The target is a UPF0147 family protein from the DPANN group: MPEAIQDVVELLAQIETDFSVPKNIRIRVRNAIDVLEDDSGSLLAVKADKALEELEAVSNDSNLPTYTRTQIWHIVSLLESNK

The starting binder is a nanobody (VHH), numbered sequentially along its chain: QVQLVESGGGSVQAGGSLRLSCAASGSTFGIDIMGWYRQAPGKQRELVAAISDSGSTVYADFVKGRFTISRDNAKNTVYLQMNSLKPEDTAVYYCKALQVLDDDTGETVVYWGQGTQVTVSS

Predicted starting complex, target first:
Amino acid sequence: MPEAIQDVVELLAQIETDFSVPKNIRIRVRNAIDVLEDDSGSLLAVKADKALEELEAVSNDSNLPTYTRTQIWHIVSLLESNK
Amino acid sequence: QVQLVESGGGSVQAGGSLRLSCAASGSTFGIDIMGWYRQAPGKQRELVAAISDSGSTVYADFVKGRFTISRDNAKNTVYLQMNSLKPEDTAVYYCKALQVLDDDTGETVVYWGQGTQVTVSS
């Protein structure tokens, strides 16, 4: 797994372990991590696009804390730049 | 109701190791994130490490690979292995746990342990 994708997974883990982030958001973040860590041989671009779908759903949630929205935008930018 | 019971604190010389434990008991259904915070005299309480029920972890920057958080979901217990301890690590260490009471409403409760003193002498 590329170092940039490892960085993305680490940033997502910060959200998943944030006591202030709602559970439904943390579940979607977990799903994105699982897709990025999948060893089944899928192309990185395919895994990244699936993770981006989960993060788009997160970004559209009206209950997303403002500071978490900023974290998600940063993660999306990294993921798009490195797929 | 959930009670958090910490153990493993104490005094060590710089470079030493300690292993903290925190067991959750009582009505532990729905325990989710567990973690460790610390507070030194005159400072704000700060996150040390946290772990989700899925095993994802986060560490504060000052940890720099010296501490490892782990959990045993069957025992509802979280651990902090602290290696290469420095005098700056001297603090009261607190266990924190999040309980999700209702998935539909998103209702949660946060619990704190009583704290355990860690003292690192030079």

The site on the target combines helical residues (Glu10, Ala13, Gln14, Glu16, Thr17, Lys23, Arg26, Arg30, Ile33, Asp34 and Glu37) with the loop residues Asp18 and Phe19. All structures and binding outcomes here are computed, and none has been checked by experiment. Every mutation is made in the binder, starting from the best design so far, called the incumbent.

## Alanine at 52

Ser52, in CDR2, hydrogen-bonds to the target's Glu16 and lies against it. Is Ser52→Ala expected to raise or lower affinity?

It is expected to raise it, and this mutant becomes the incumbent. Alanine gives up the hydrogen bond but still rests on Glu16. The hydroxyl may be dispensable because the binder's Ser54 and Ser56 both bond to that glutamate in the new model.

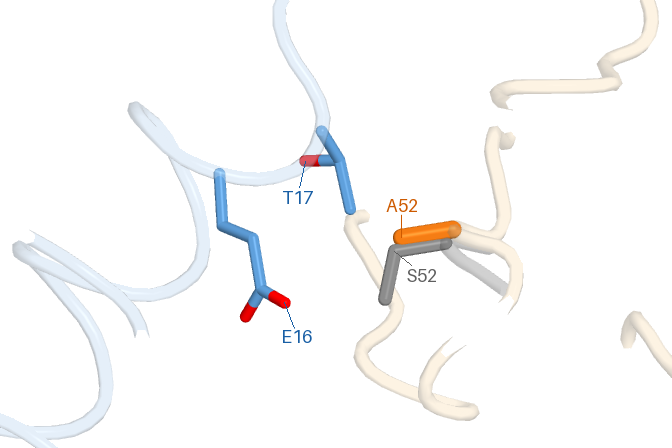
Ser52→Ala beside Glu16 and Thr17, with the old side chain gray, the new one orange and target residues blue. Only one of the repeated predictions is pictured each time, with dashes for its possible hydrogen bonds; a bond that most other predictions lack is treated as absent in the text.

## Asparagine at 54

Ser54, also in CDR2, hydrogen-bonds to the target's Glu16 and Arg30 and leans on the arginine. How does Ser54→Asn affect the predicted favourability of binding?

It drops sharply, and the mutant cannot be placed reliably on the target. Asparagine can form hydrogen bonds too, but its longer amide may not fit the spacing that suits a hydroxyl.

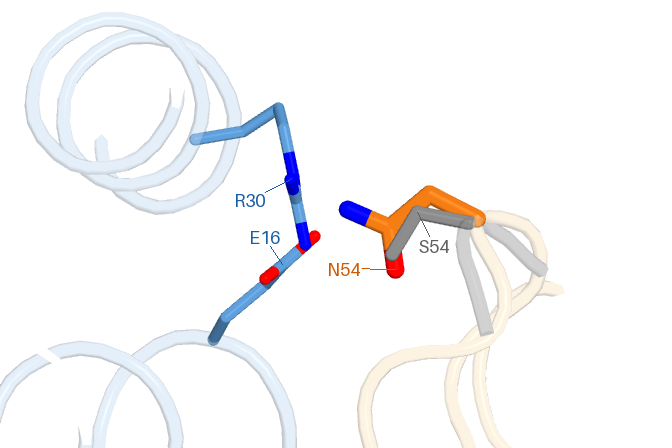
Ser54→Asn, laid onto the earlier pose, with the target's Glu16 and Arg30.

## Tyrosine at 32

Asp32, in CDR1, forms a salt bridge with the target's Arg26. Would ordering Asp32→Tyr give a better predicted binder?

No, a far worse one, with no trustworthy model of the complex. Replacing an acid with a bulky neutral ring probably costs a charge pairing that helps orient the loop.

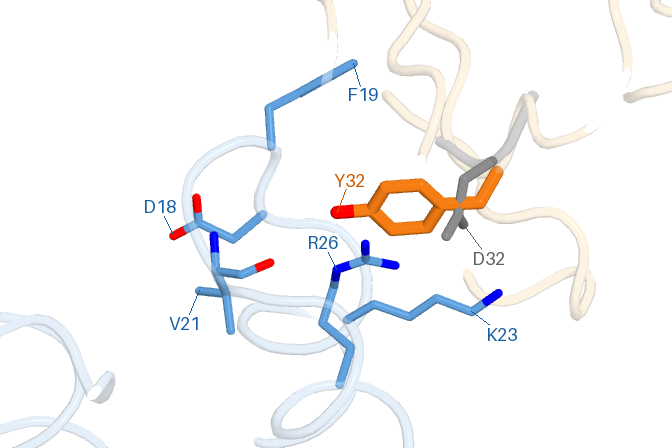
Asp32→Tyr, laid onto the earlier pose, near the target's Phe19, Lys23 and Arg26.

## Positions 54, 56 and 98

Ser54 and Ser56 both hydrogen-bond to the target's Glu16 and Arg30, while Leu98, in CDR3, rests on its Phe19. How is Ser54→Gly + Ser56→Lys + Leu98→Thr predicted to fare against the incumbent?

It fares much worse. Gly54 only grazes Arg30, Lys56 lies along Glu16 and pairs with the target's Glu37, and Thr98 still meets Phe19. The binder's Tyr37 and Ala50 settle against Phe19, and Asp53 replaces Asp103 as the partner of the target's Lys23. Losing the serine hydrogen bonds may outweigh these gains, though no mutation is isolated.

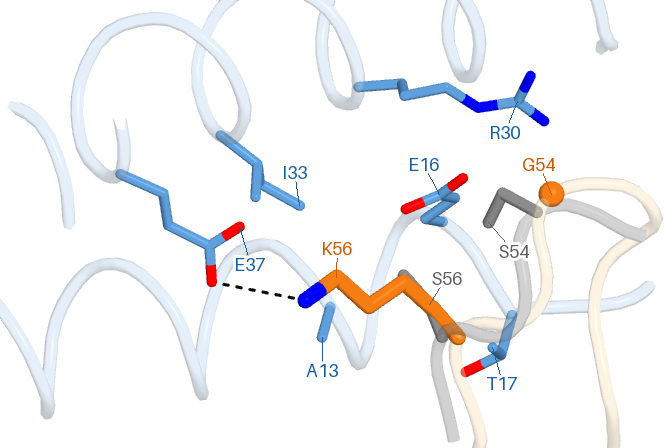
Ser54→Gly + Ser56→Lys, near the target's Glu16, Arg30 and Glu37.

## Valine at 54

The hydroxyl of Ser54 links the target's Glu16 and Arg30. Is Ser54→Val expected to strengthen or weaken binding?

It is expected to weaken it greatly. Valine still touches Arg30 but cannot hydrogen-bond through its side chain. Taken with the asparagine result, this suggests that the position needs both small size and polarity.

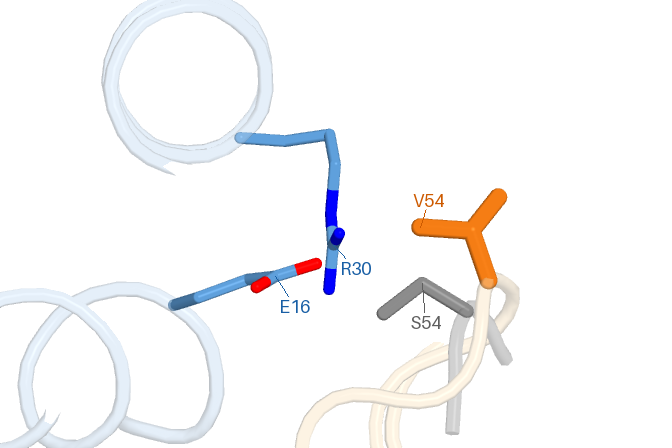
Ser54→Val with the target's Glu16 and Arg30.

## Tyrosine at 96

Lys96, in CDR3, lies against the target's Phe19. What does Lys96→Tyr do to the computed favourability of binding?

It falls steeply, and the binder's placement becomes uncertain. Pairing aromatic rings can be favourable, but a rigid ring may not fit where a flexible lysine chain does.

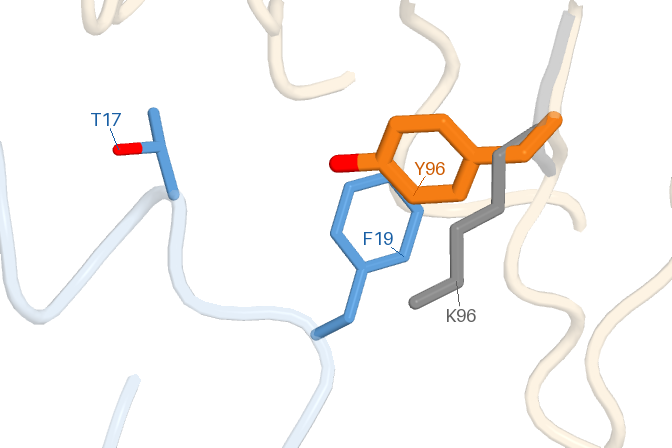
Lys96→Tyr, laid onto the earlier pose, with the target's Thr17 and Phe19.

## Positions 33, 50 and 52

The binder's Ile33, in CDR1, nestles among the target's Thr17, Asp18, Phe19 and Arg26. In CDR2, Ala50 brushes Thr17 and Phe19, and Ala52 sits on Glu16. Would Ile33→Met + Ala50→Asn + Ala52→Tyr make a better predicted binder?

No, a much poorer one, lacking a dependable pose. Both alanines grow close to the target surface, so crowding is plausible, but the cause cannot be assigned to one mutation.

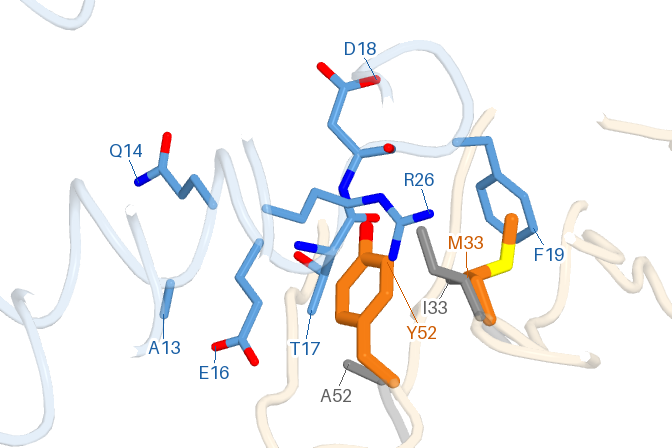
Ile33→Met + Ala52→Tyr, laid onto the earlier pose, near the target's Glu16, Thr17, Phe19 and Arg26.

## Positions 33, 35 and 58

The binder's Ile33 contacts the target's Thr17, Asp18, Phe19 and Arg26, and nearby Gly35 skims Phe19. Val58, in CDR2, covers the target's Gln14 and Thr17. How does Ile33→Phe + Gly35→Glu + Val58→Pro compare with the incumbent in the predictions?

It does far worse, and no convincing complex emerges. Extra bulk, a charge beside Phe19 or a proline distorting the strand could each be responsible.

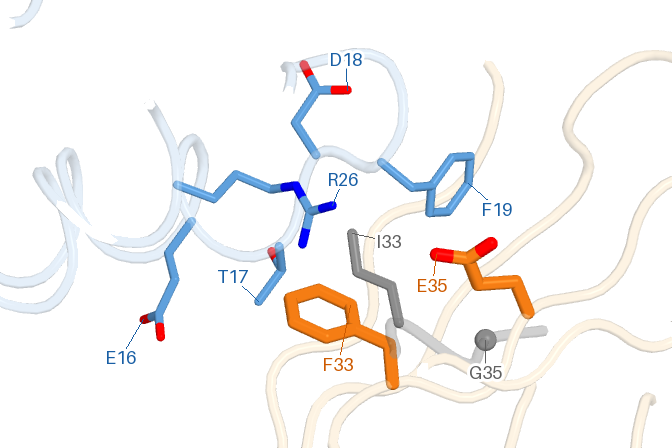
Ile33→Phe + Gly35→Glu, near the target's Thr17, Phe19 and Arg26.

## Positions 33, 56 and 103

The binder's Ile33 sits against the target's Thr17, Asp18, Phe19 and Arg26. Ser56 bonds to the target's Glu16 and Arg30, and Asp103, in CDR3, pairs with its Lys23. Is Ile33→Leu + Ser56→Gly + Asp103→Glu expected to enhance or reduce affinity?

It is expected to reduce it greatly. Leu33 keeps the old neighbours except Asp18, and Glu103 preserves the salt bridge to Lys23, which the binder's Asp32 now touches too. Gly56 retains only glancing contact, so its lost hydrogen bonds are a likely cost, although leucine's different shape may also matter.

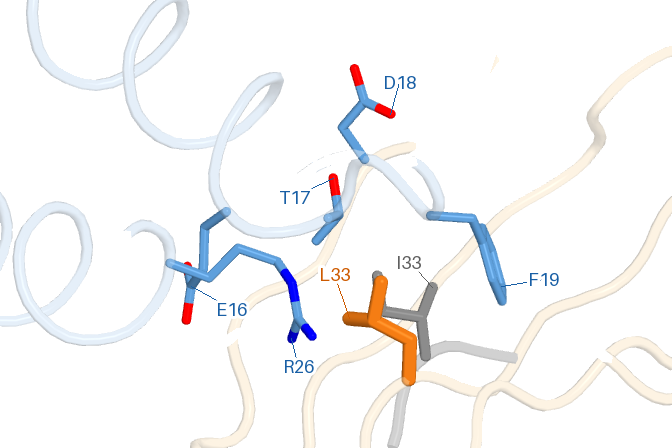
The binder's Ile33→Leu with the target's Thr17, Asp18, Phe19 and Arg26.

## Positions 54, 96 and 100

Ser54 bridges the target's Glu16 and Arg30, while in CDR3 Lys96 meets the target's Phe19 and Val100 its Lys23. How is the predicted favourability of binding affected by Ser54→Asp + Lys96→Trp + Val100→Trp?

It goes far down, leaving no credible binding arrangement. Asp54 might repel Glu16, and either tryptophan might be too large, but these effects cannot be separated.

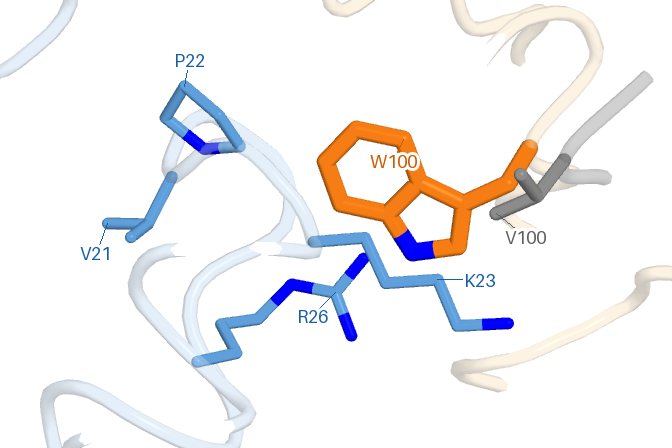
Val100→Trp, laid onto the earlier pose, near the target's Pro22, Lys23 and Arg26.

## Asparagine at 96

Lys96 runs alongside the ring of the target's Phe19. Would ordering Lys96→Asn give a better predicted binder?

No, a worse one. Asn96 still touches Phe19, and the binder's Val110 joins it there. A short amide probably covers the ring less well than lysine's hydrocarbon stem. Since tyrosine also loses, length with flexibility seems to suit this position.

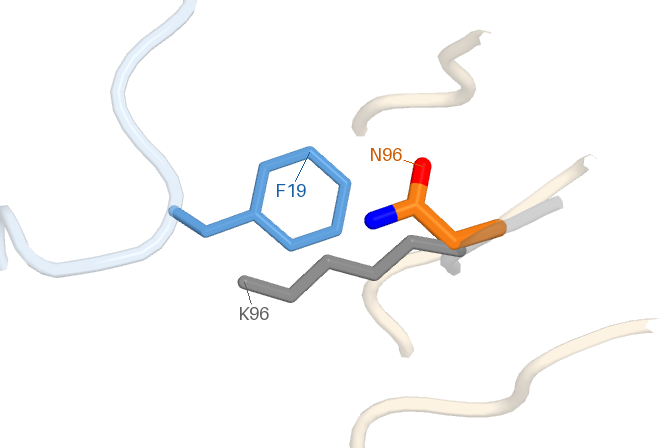
Lys96→Asn with the target's Phe19.

## Asparagine at 98

Leu98 offers the target's Phe19 a nonpolar surface. How is Leu98→Asn predicted to fare against the incumbent?

It fares worse. Asn98 stays against Phe19, while the salt bridge to the target's Lys23 passes from the binder's Asp103 to Asp32. An amide is likely a poorer partner for the ring than leucine, despite their similar size.

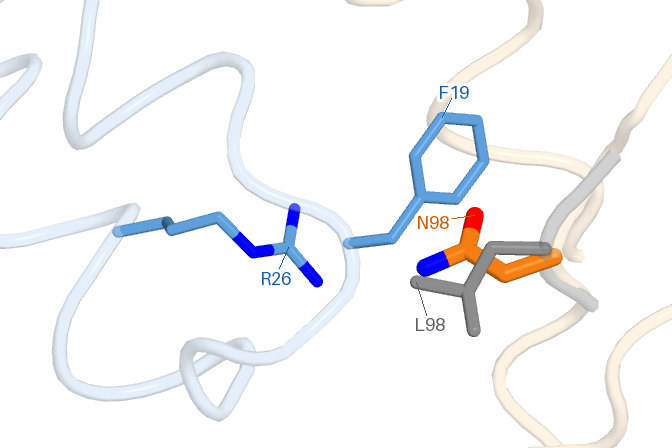
Leu98→Asn with the target's Phe19 and Arg26.

## Positions 32, 56 and 104

Asp32 pairs with the target's Arg26, Ser56 bonds to its Glu16 and Arg30, and Asp104, in CDR3, has no lasting contact with the target. Is Asp32→Glu + Ser56→His + Asp104→Glu expected to raise or lower affinity?

It is expected to raise it greatly, and this mutant is the new incumbent. The longer Glu32 forms salt bridges with both Arg26 and the target's Lys23. His56 keeps a hydrogen bond to Glu16 and lays its ring against that residue and the target's Ile33. At Arg30, a salt bridge from the binder's Asp53 replaces the Ser54 hydrogen bond. Glu104 still makes no steady contact, so Glu32 and His56 are the likelier contributors, though neither is tested alone.

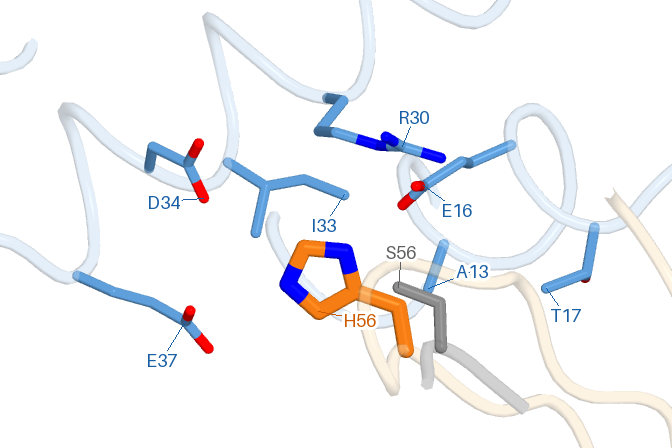
Ser56→His near the target's Glu16, Arg30 and Ile33.

## Leucine at 52

Ala52 rests its methyl group on the target's Glu16. How does Ala52→Leu change the computed favourability of binding?

It drops heavily, and the pose can no longer be trusted. Alanine beats serine here, while the tyrosine-containing mutant also loses, suggesting a space with room for only a very small side chain.

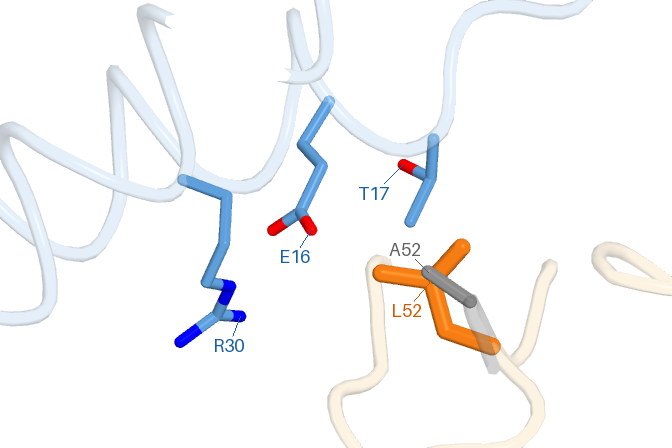
Ala52→Leu near the target's Glu16, Thr17 and Arg30.

## Arginine at 58

Val58 lies over the target's Gln14 and Thr17. Would ordering Val58→Arg give a better predicted binder?

Yes, and it becomes the incumbent. Arg58 touches the same residues and forms no new salt bridge, so the contacts do not explain the gain. Its positive charge may suit the acidic surface nearby.

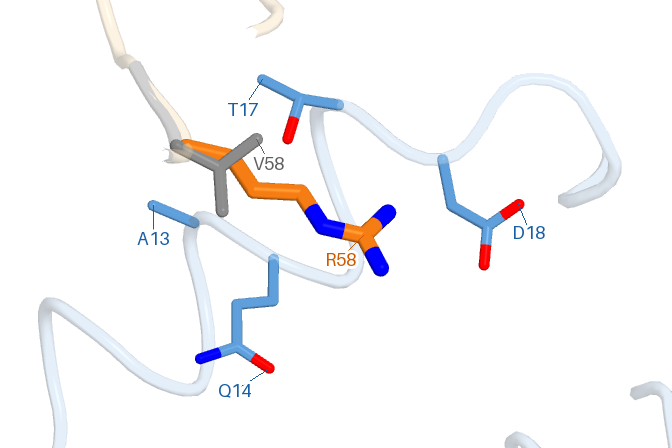
Val58→Arg with the target's Ala13, Gln14, Thr17 and Asp18.

## Lysine at 57

Thr57, in CDR2, only brushes the target's Ala13 and Thr17. How does Thr57→Lys fare against the incumbent in the predictions?

It fares about equally, so the incumbent stays. Lys57 is just as peripheral, which probably explains the tolerance. The binder's Arg58 gains a hydrogen bond to the backbone of the target's Gln14, with no clear benefit.

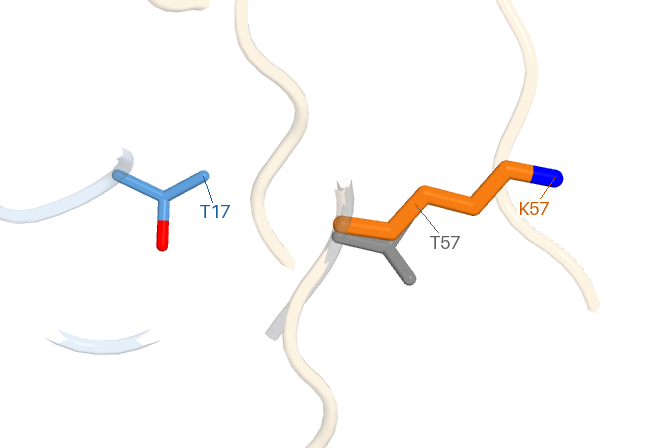
Thr57→Lys beside the target's Thr17.

## What this target wants

The best design carries Asp32→Glu + Ser52→Ala + Ser56→His + Val58→Arg + Asp104→Glu. It has a confidently modelled interface and is predicted to bind far better than the starting nanobody: QVQLVESGGGSVQAGGSLRLSCAASGSTFGIEIMGWYRQAPGKQRELVAAIADSGHTRYADFVKGRFTISRDNAKNTVYLQMNSLKPEDTAVYYCKALQVLDDETGETVVYWGQGTQVTVSS

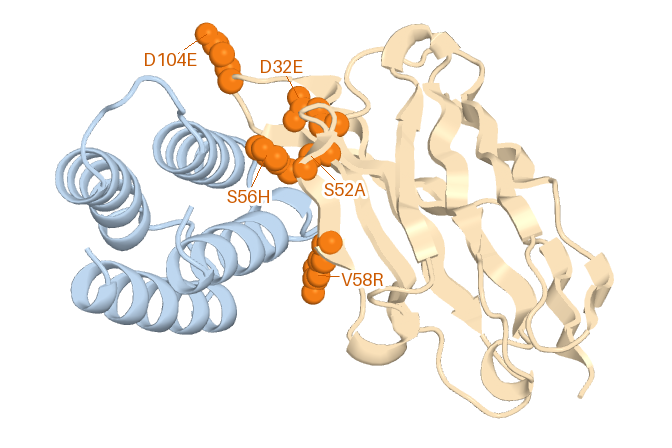
The final complex, with the target pale blue, the binder pale orange and side chains that differ from the start as orange spheres.

The predictions favor acids facing the target's basic residues: Glu32 for Lys23 and Arg26, Asp103 for Lys23, and Asp53 for Arg30. Around the target's Glu16, they favor a tiny Ala52 and hydrogen-bonding side chains at Ser54 and His56. Arginine is preferred to valine at binder position 58, over the target's Gln14 and Thr17.

The target's Phe19 appears to want close-fitting, largely nonpolar cover, supplied by the binder's Ile33, Tyr37, Leu98 and the stem of Lys96. The binder's Val100 adds contact with the target's Lys23, and framework Lys64 pairs with the target's Glu10.

The predictions argue against bulk at binder position 52, replacing Ser54, putting tyrosine at 32 or 96, and putting asparagine at 96 or 98. Every mutant that changes the binder's Ile33 also loses, though always alongside other mutations, so keeping it is the cautious choice.